# Reshaping a minibinder against an ArsR-type protein

Our target is the HTH arsR-type domain-containing protein from Ligilactobacillus.

Target sequence: MMTVGSGLSSRQSKILNDFENELDVLTALADDKRQHLITLLCEHSREGLTVSEITRMMPITQPAVSHHLKILRKAGLVTYDKRGLESIYRLTLREPFERLEKNIHAMSVWIN

Starting minibinder: PSEDEIVKSLATLLEIVKSEKIVEAVAFLLSIAFDKETTKRILKKIEEEVEDEEVKKYVRKQLKILN

This is the structural model for those sequences.
């Protein structure tokens, strides 16, 4: 969490905290494998993809795919639905992206 | 939000954070949200807007990747 000196208003503290949370989302995206995974999910946004399907499309192991999906899910960038014994992964970028834009704008206004 | 608002907001973020990895993540998000030409235009405006020379360098690297 970014540390700023004491004396901040409640509003300023909230803006900085929201900004730090959005940096966590960006950090989750700052990896070549995770970007490739997101791209695949974009290309298959209608049907989604299972871990097996992603593994066939990427030059990494299935445990590594699962690991990256866990990171993306914890950051709120992907979700899954159960279909039988399989989990179908899809993007949930809309809300995180919209939140990022709003929070960056609020920070921009506050700094200037 | 308008394109100019996006540019100003992202330039402010990148100026504060000063991280090559975050620049890479921003470029990736823009490429998902917009077509290639729009992404390049926004990144070019961001490069012009930021003051820190290292951050400018990181943005230029992303522009070269997009070609």
């Amino acid at each position: 969490m970014m540390t700023v000196g004491s004396g901040l208003s409640s509003r300023q503290s909230k803006i900085l905290n929201d900004f730090e949370n959005e940096l966590d989302v960006l950090t989750a995206l700052a990896d070549d494998k995770r970007q490739h995974l997101i791209t695949l999910l974009c290309e298959h946004s209608r049907e989604g993809l299972t871990v097996s399907e992603i593994t066939r499309m990427m030059p990494i192991t299935q445990p590594a795919v699962s690991h990256h999906l866990k990171i993306l899910r914890k950051a709120g960038l992907v979700t899954y639905d159960k279909r039988g014994l399989e989990s179908i992964y899809r993007l949930t970028l809309r809300e995180p992206f919209e939140r990022l834009e709003k929070n960056i704008h609020a920070m921009s206004v506050w700094i200037n | 939000p308008s394109e100019d608002e996006i540019v100003k907001s992202l330039a402010t973020l990148l100026e504060i954070v000063k991280s090559e990895k975050i620049v890479e993540a921003v470029a990736f998000l823009l490429s998902i949200a917009f077509d290639k030409e729009t992404t390049k235009r926004i990144l070019k405006k961001i490069e012009e807007e930021v003051e820190d020379e290292e951050v400018k360098k990181y943005v230029r690297k992303q522009l070269k990747i997009l070609n």

Every structure and binding verdict you will meet comes from computation rather than measurement.

## 1. Ile6 to Phe

We begin in the binder's first helix, with Ile6 to Phe. This variant's predicted grip on the target is tighter than before. The starting design has no reliable placement, whereas Phe6 now rests against the target's Asn103. A broad aromatic ring plausibly gives the helix more surface to settle on. This becomes our incumbent, the design to build on and to beat.

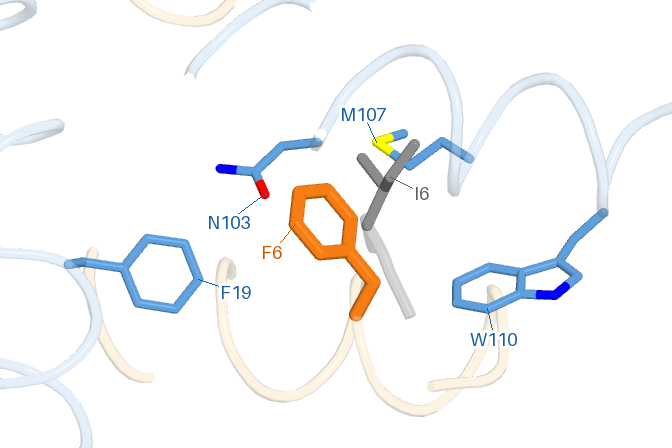
Ile6 to Phe, with the old binder overlaid on the new pose: old side chain gray, new one orange, and target residues, including Asn103 and Met107, blue. Only one of the repeated predictions is pictured each time, with dashes for its possible hydrogen bonds; the discussion ignores those that don't recur across predictions.

## 2. Leu13 to Glu

Swapped into the incumbent, Leu13 to Glu severely impairs predicted binding. This first-helix leucine lies against the target's Phe19, and with glutamate there, no convincing complex emerges. The likely trouble is that a charged group must shed water to approach a greasy surface, and gets little in return.

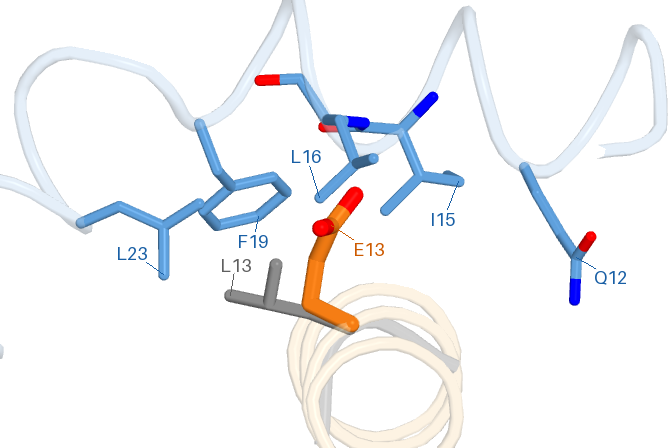
Leu13 to Glu, overlaid on the earlier pose, near target Leu16, Phe19 and Leu23.

## 3. Glu3 to Asp

Now we shorten an acid early in the first helix, Glu3 to Asp. The computed outcome is a more stable complex. Neither side chain keeps a consistent contact with the target, so although the binder repositions, the contacts don't explain the gain. Asp3 joins Phe6 in the incumbent.

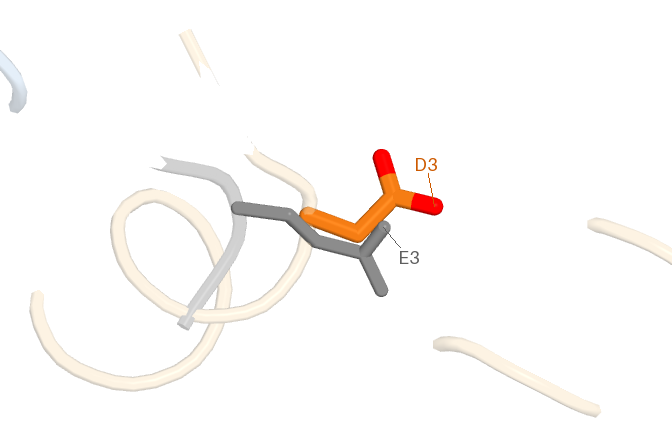
Glu3 to Asp, with the old binder overlaid on the new pose and no target residue near enough to draw.

## 4. Ile32 to Val

What happens with Ile32 to Val, over in the second helix? Predicted binding goes down sharply. Isoleucine grazes the target's Ile38 and Leu93, while valine only brushes its Cys42. Losing one carbon may loosen an already marginal fit, though such light contacts hardly account for so large a drop.

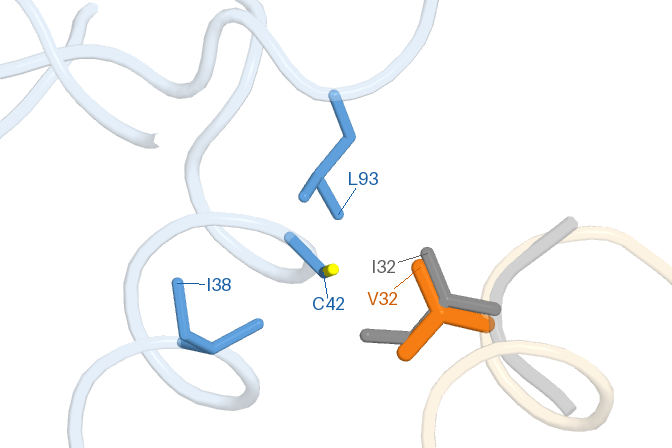
Ile32 to Val beside target Ile38, Cys42 and Leu93.

## 5. Leu13 to Gln

With Leu13 to Gln, the modelled grip is far looser than the incumbent's. Leucine's contact with target Phe19 goes, along with any dependable placement. Glutamine is neutral, so charge probably isn't the whole story behind the glutamate result: this spot seems to dislike polar side chains.

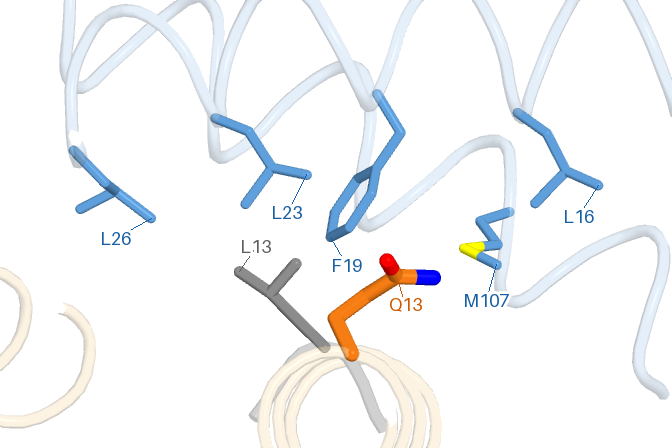
Leu13 to Gln, overlaid on the earlier pose, near target Phe19, Leu23 and Leu26.

## 6. Leu13 to Phe

Put into the incumbent, Leu13 to Phe greatly impairs computed binding. The ring keeps leucine's partner, target Phe19, and adds the target's Leu23, Leu26 and Ile104. But the binder moves. Its Phe6 trades target Ile104 for Glu101, its Ile32 meets target Cys42, and its Lys21 loses a salt bridge to target Asp32. Accommodating the ring apparently costs more elsewhere than it earns locally.

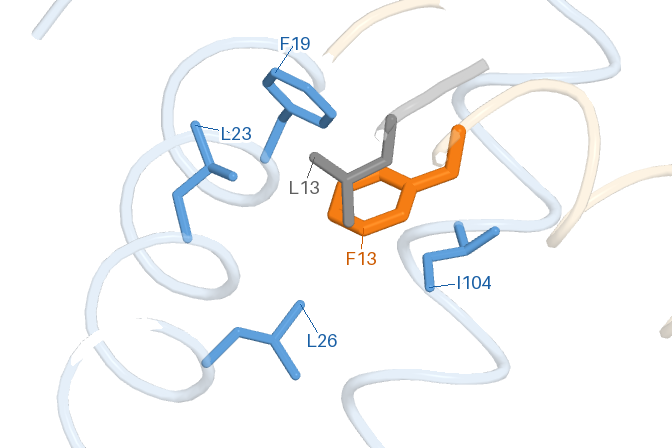
Leu13 to Phe among target Phe19, Leu23, Leu26 and Ile104.

## 7. Phe34 to Ser

Next comes Phe34 to Ser, in the loop after the second helix. The predicted outcome is a less stable complex. Neither residue holds steadily to the target, so the effect looks indirect. As the binder shifts, its Thr12 and Leu13 pick up target Ser108 and Ile104 respectively, but its Phe6 leaves that isoleucine and its Lys21 salt bridge breaks.

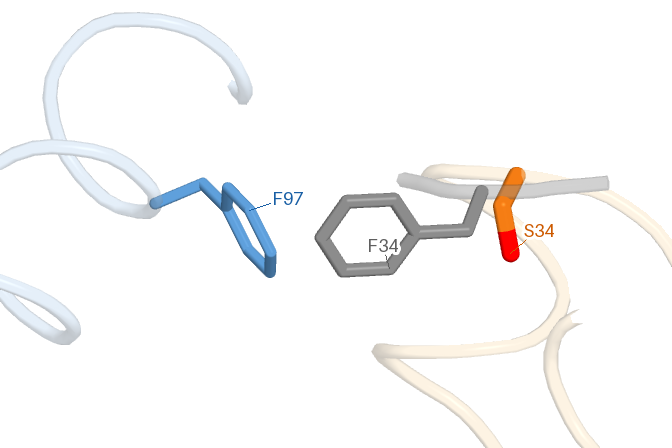
Phe34 to Ser, shown with target Phe97.

## 8. Phe28 to Leu

What happens to predicted binding with Phe28 to Leu is that it stays about put. From the second helix, phenylalanine leans on the target's Leu29, Gln35 and Ile38, and leucine retains the last two. Elsewhere, binder Lys21 takes over target Ala30 from binder Ala25, while binder Leu29 and Ile32 gain target Leu26 and Cys42 respectively. These exchanges may roughly cancel. The incumbent keeps Phe28.

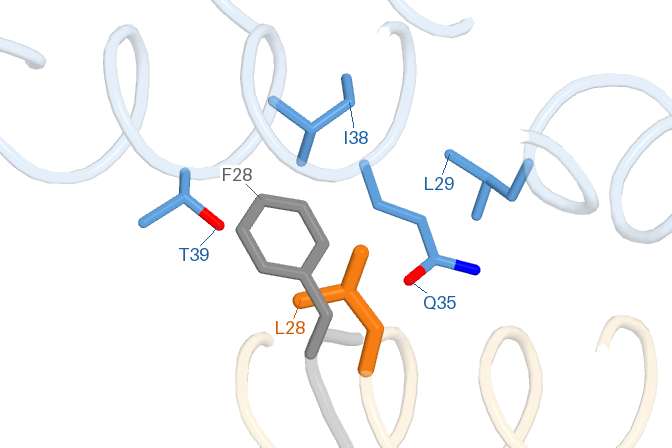
Phe28 to Leu beside target Leu29, Gln35, Ile38 and Thr39.

## 9. Asp3 to Glu, Glu24 to Phe, Phe28 to Arg

This variant combines Asp3 to Glu, Glu24 to Phe and Phe28 to Arg, and its expected grip is much looser. No trustworthy arrangement remains. Removing binder Glu24 should ease repulsion from target Asp32, but arginine brings charge to where the ring meets target Leu29 and Ile38, and Glu3 undoes an earlier gain. We can't apportion the blame.

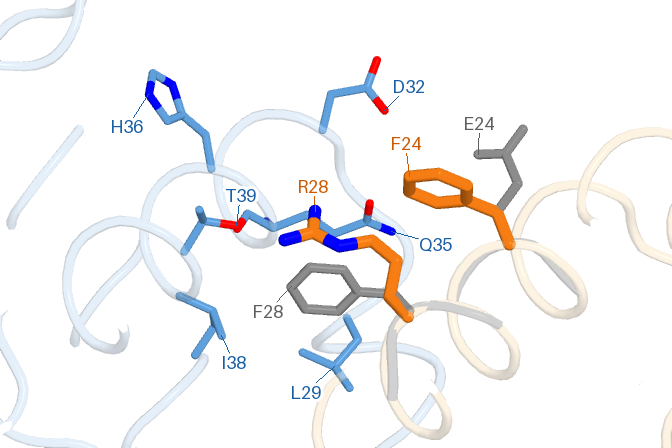
Phe28 to Arg and Glu24 to Phe, overlaid on the earlier pose, near target Leu29, Asp32, Gln35 and Ile38.

## 10. Ile22 to Phe, Phe28 to Tyr, Phe34 to Ala

Swapped in together, Ile22 to Phe, Phe28 to Tyr and Phe34 to Ala badly impair modelled binding. The binder has no clear seat. A ring at its position 22 might crowd target Leu26, which isoleucine contacts, and tyrosine adds a hydroxyl near a largely nonpolar patch. Alanine removes a loop ring whose loss has already proved costly. Any of these could contribute.

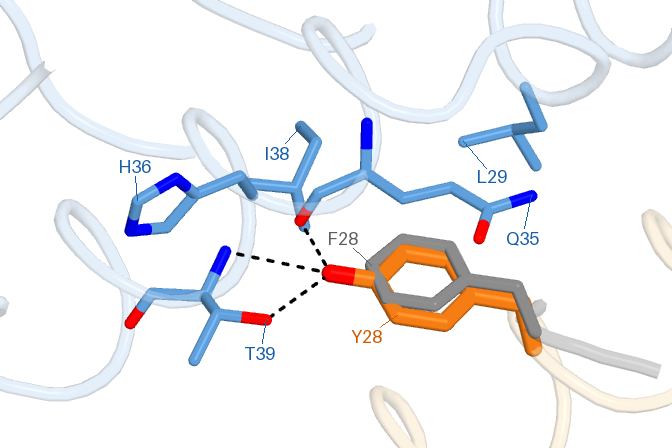
Phe28 to Tyr with target Leu29, Gln35 and Ile38.

## 11. Phe6 to Ile

Suppose we reverse our first substitution, taking Phe6 to Ile. The computed outcome is a strongly destabilized complex. In the incumbent, Phe6 presses on target Ile104, whereas isoleucine merely skims target Asn103. So Asp3 is not sufficient by itself, and the ring's reach appears to matter.

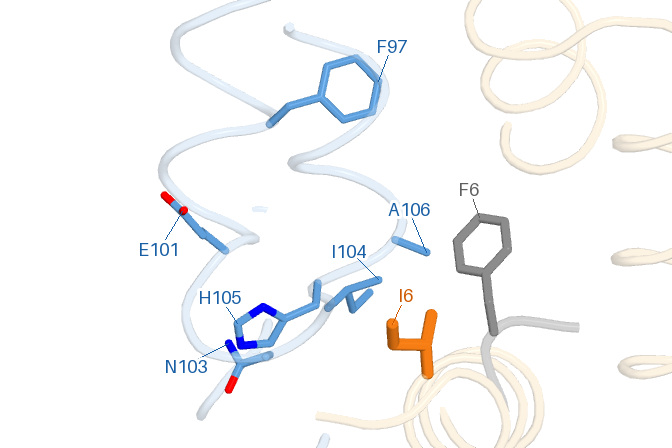
Phe6 to Ile near target Phe97, Asn103 and Ile104.

## 12. Phe28 to Ser

And with Phe28 to Ser? Predicted binding falls steeply, and the binder can no longer be placed with confidence. Serine is presumably too small and polar to cover the target's Leu29, Gln35 and Ile38, a job leucine can partly do.

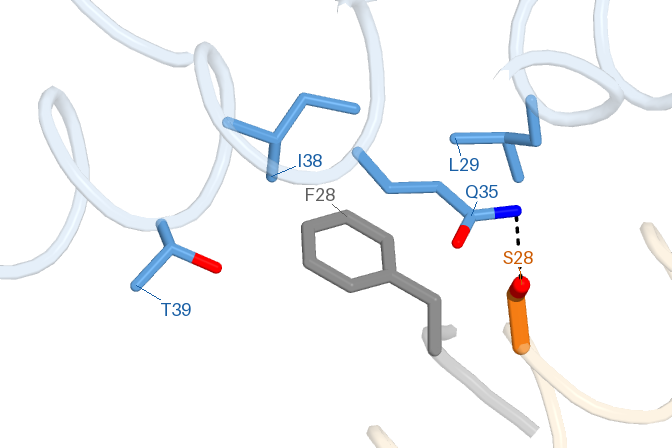
Phe28 to Ser facing target Leu29, Gln35 and Ile38.

## 13. Val17 to Asn

Back in the first helix, the Val17 to Asn variant has a far looser predicted grip. Valine sits against target Leu23, and with asparagine no reliable binding mode appears. The two are similar in size, which points to polarity: an amide wants hydrogen bonds that a leucine side chain cannot supply.

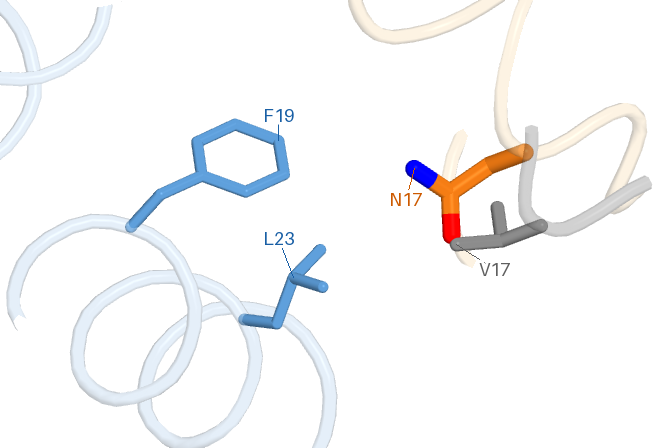
Val17 to Asn beside target Phe19 and Leu23.

## 14. Val17 to Tyr, Phe28 to Trp, Ala33 to Met

Introduced into the incumbent, Val17 to Tyr, Phe28 to Trp and Ala33 to Met severely impair expected binding. All three enlarge residues already touching the target: valine at its Leu23, phenylalanine around its Ile38, and alanine at its Phe97. The placement becomes uncertain. Crowding is a reasonable guess, but this variant can't tell us where.

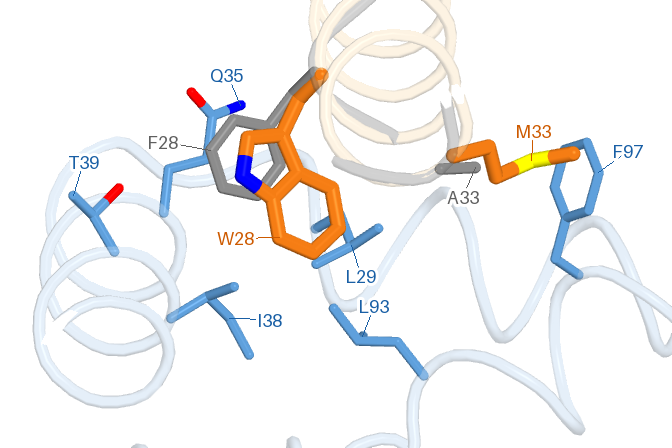
Phe28 to Trp and Ala33 to Met, overlaid on the earlier pose, near target Leu29, Ile38, Leu93 and Phe97.

## 15. Phe28 to His

For Phe28 to His, the modelled outcome is a much less stable complex. Phenylalanine's fit against target Leu29, Gln35 and Ile38 gives way to no definite arrangement. Histidine is aromatic too, but smaller and more polar. Set beside leucine, it suggests that hydrophobic bulk matters more here than having a ring.

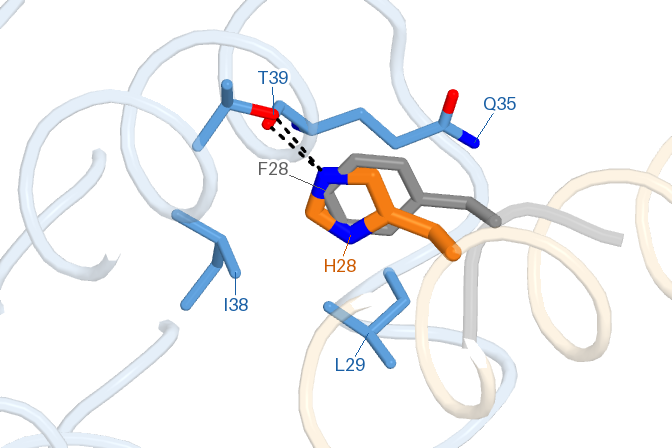
Phe28 to His alongside target Leu29, Gln35 and Ile38.

## 16. Ala33 to Met

What happens with Ala33 to Met alone is that predicted binding goes up. At the end of the second helix, alanine touches target Phe97, while methionine extends to the target's Glu101, Ile104 and His105. Its long, flexible chain probably fills space that a methyl group cannot. Notice that the three-way variant containing it concealed a useful substitution. Met33 enters the incumbent.

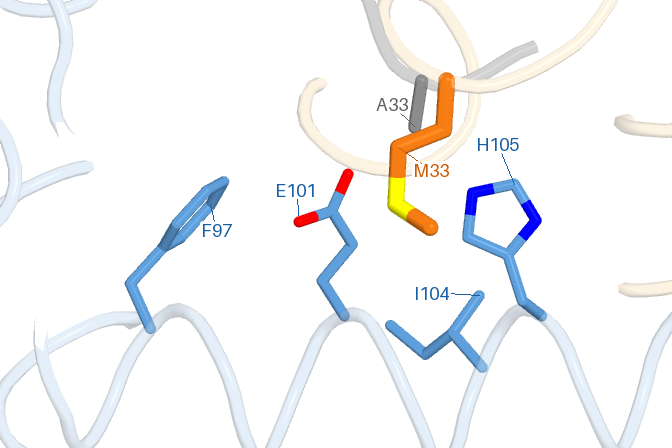
Ala33 to Met with target Phe97, Glu101, Ile104 and His105.

## 17. Ile22 to Phe, Ala25 to Gln, Met33 to Lys

With Ile22 to Phe, Ala25 to Gln and Met33 to Lys, the computed grip is far looser. No credible complex is found. Binder Ala25 nestles among target Leu26, Leu29 and Ala30, and binder Ile22 also meets that Leu26, so larger residues may not fit. Lysine puts a charge into methionine's contact patch. Again, the causes are entangled.

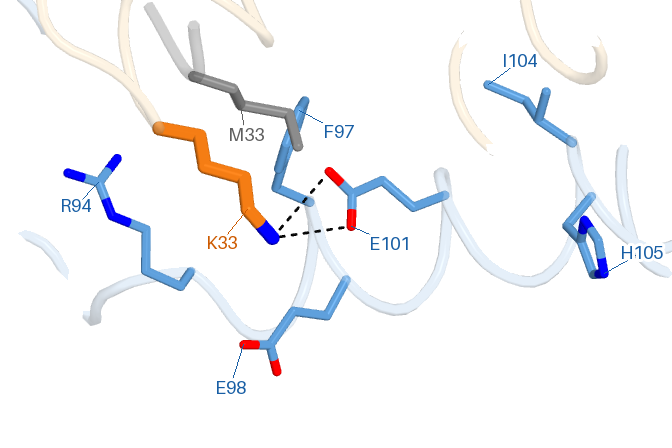
Met33 to Lys near target Phe97, Glu101, Ile104 and His105.

## 18. Leu13 to Phe, Glu24 to Asn, Ile32 to Val

Swapped into the incumbent, Leu13 to Phe, Glu24 to Asn and Ile32 to Val boost predicted binding, and all three carry forward. Binder Leu13, by now resting on target Leu23, becomes a ring spanning target Phe19, Leu26 and Ile104. Asparagine removes a negative charge near target Asp32 and hydrogen bonds to target Gln35. Valine settles against target Cys42 and Leu93, where isoleucine only grazes target Ile38 and Cys42.

The binder's Lys21 salt bridge goes, but its Ile16 and Val17 gain target Phe19, and its Ile22 gains target Leu23. Remember that Phe13 and Val32 are each very damaging alone in an earlier incumbent. Asn24, Met33 or their own pairing may change how they fit, but nothing isolates the cause.

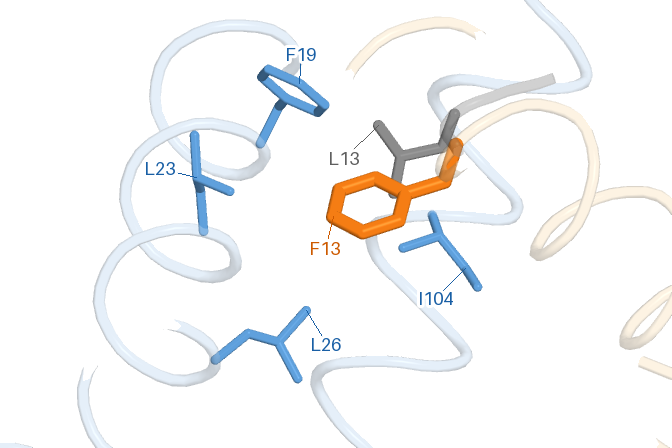
Leu13 to Phe, with the old binder overlaid on the new pose, among target Phe19, Leu23, Leu26 and Ile104.

## 19. Phe28 to Val

The predicted outcome of Phe28 to Val is a greatly destabilized complex. Valine keeps target Gln35 and Ile38 and loses target Leu29, just as leucine does, so those contacts alone don't explain it. This time, though, the binder shifts. Its Leu10 and Phe13 leave target Ile104, and its Ile16 leaves target Phe19. Its Phe6 finds target Leu100, and its Phe13 finds target Leu16 and Leu23, apparently without compensating. Valine may be too short to hold the helices in position.

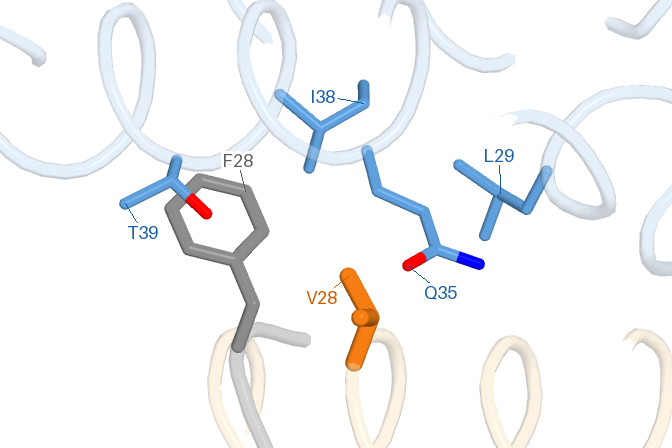
Phe28 to Val beside target Leu29, Gln35 and Ile38.

## What this target wants

Our best design is variant 18, with a confidently modelled interface and far better predicted binding than the start. It carries Asp3, Phe6, Phe13, Asn24, Val32 and Met33.

Final sequence: PSDDEFVKSLATFLEIVKSEKIVNAVAFLLSVMFDKETTKRILKKIEEEVEDEEVKKYVRKQLKILN

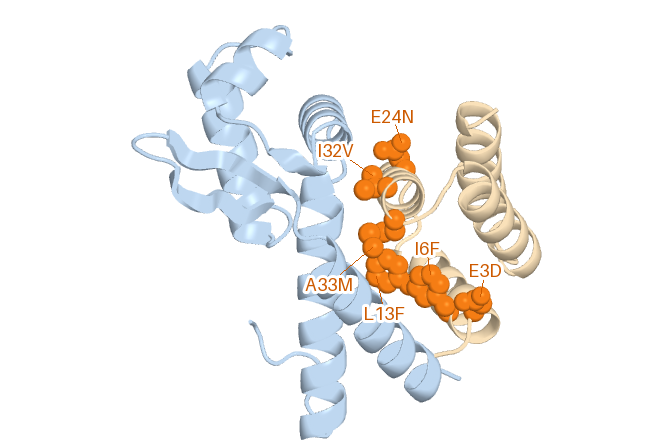
The whole final complex, target pale blue and binder pale orange, with side chains that differ from the start as orange spheres.

The predictions favor two helices presenting a mostly hydrophobic face. On the binder's first helix, that means phenylalanine at 6, which ends up against target Phe97 and Glu101, and nonpolar residues at 13, 16 and 17 around target Phe19. Whether leucine or phenylalanine suits 13 depends on the rest of the design.

On the second helix, Ile22 and a small Ala25 cover target Leu26, though neither is tested alone. Binder position 28 wants phenylalanine, or leucine where tried, against target Gln35 and Ile38. Methionine beats alanine at 33, finishing beside target Leu93 and Phe97. Neutral Asn24 and compact Val32 are supported only in combination. The predictions also prefer binder Asp3 and Phe34, for less obvious reasons.

What they discourage is polarity at binder positions 13, 17 and 28, a short side chain at 28, and enlarging several contact residues at once. Above all, they favor side chains that fit together, since extra contacts at one position can come at the expense of the rest of the interface.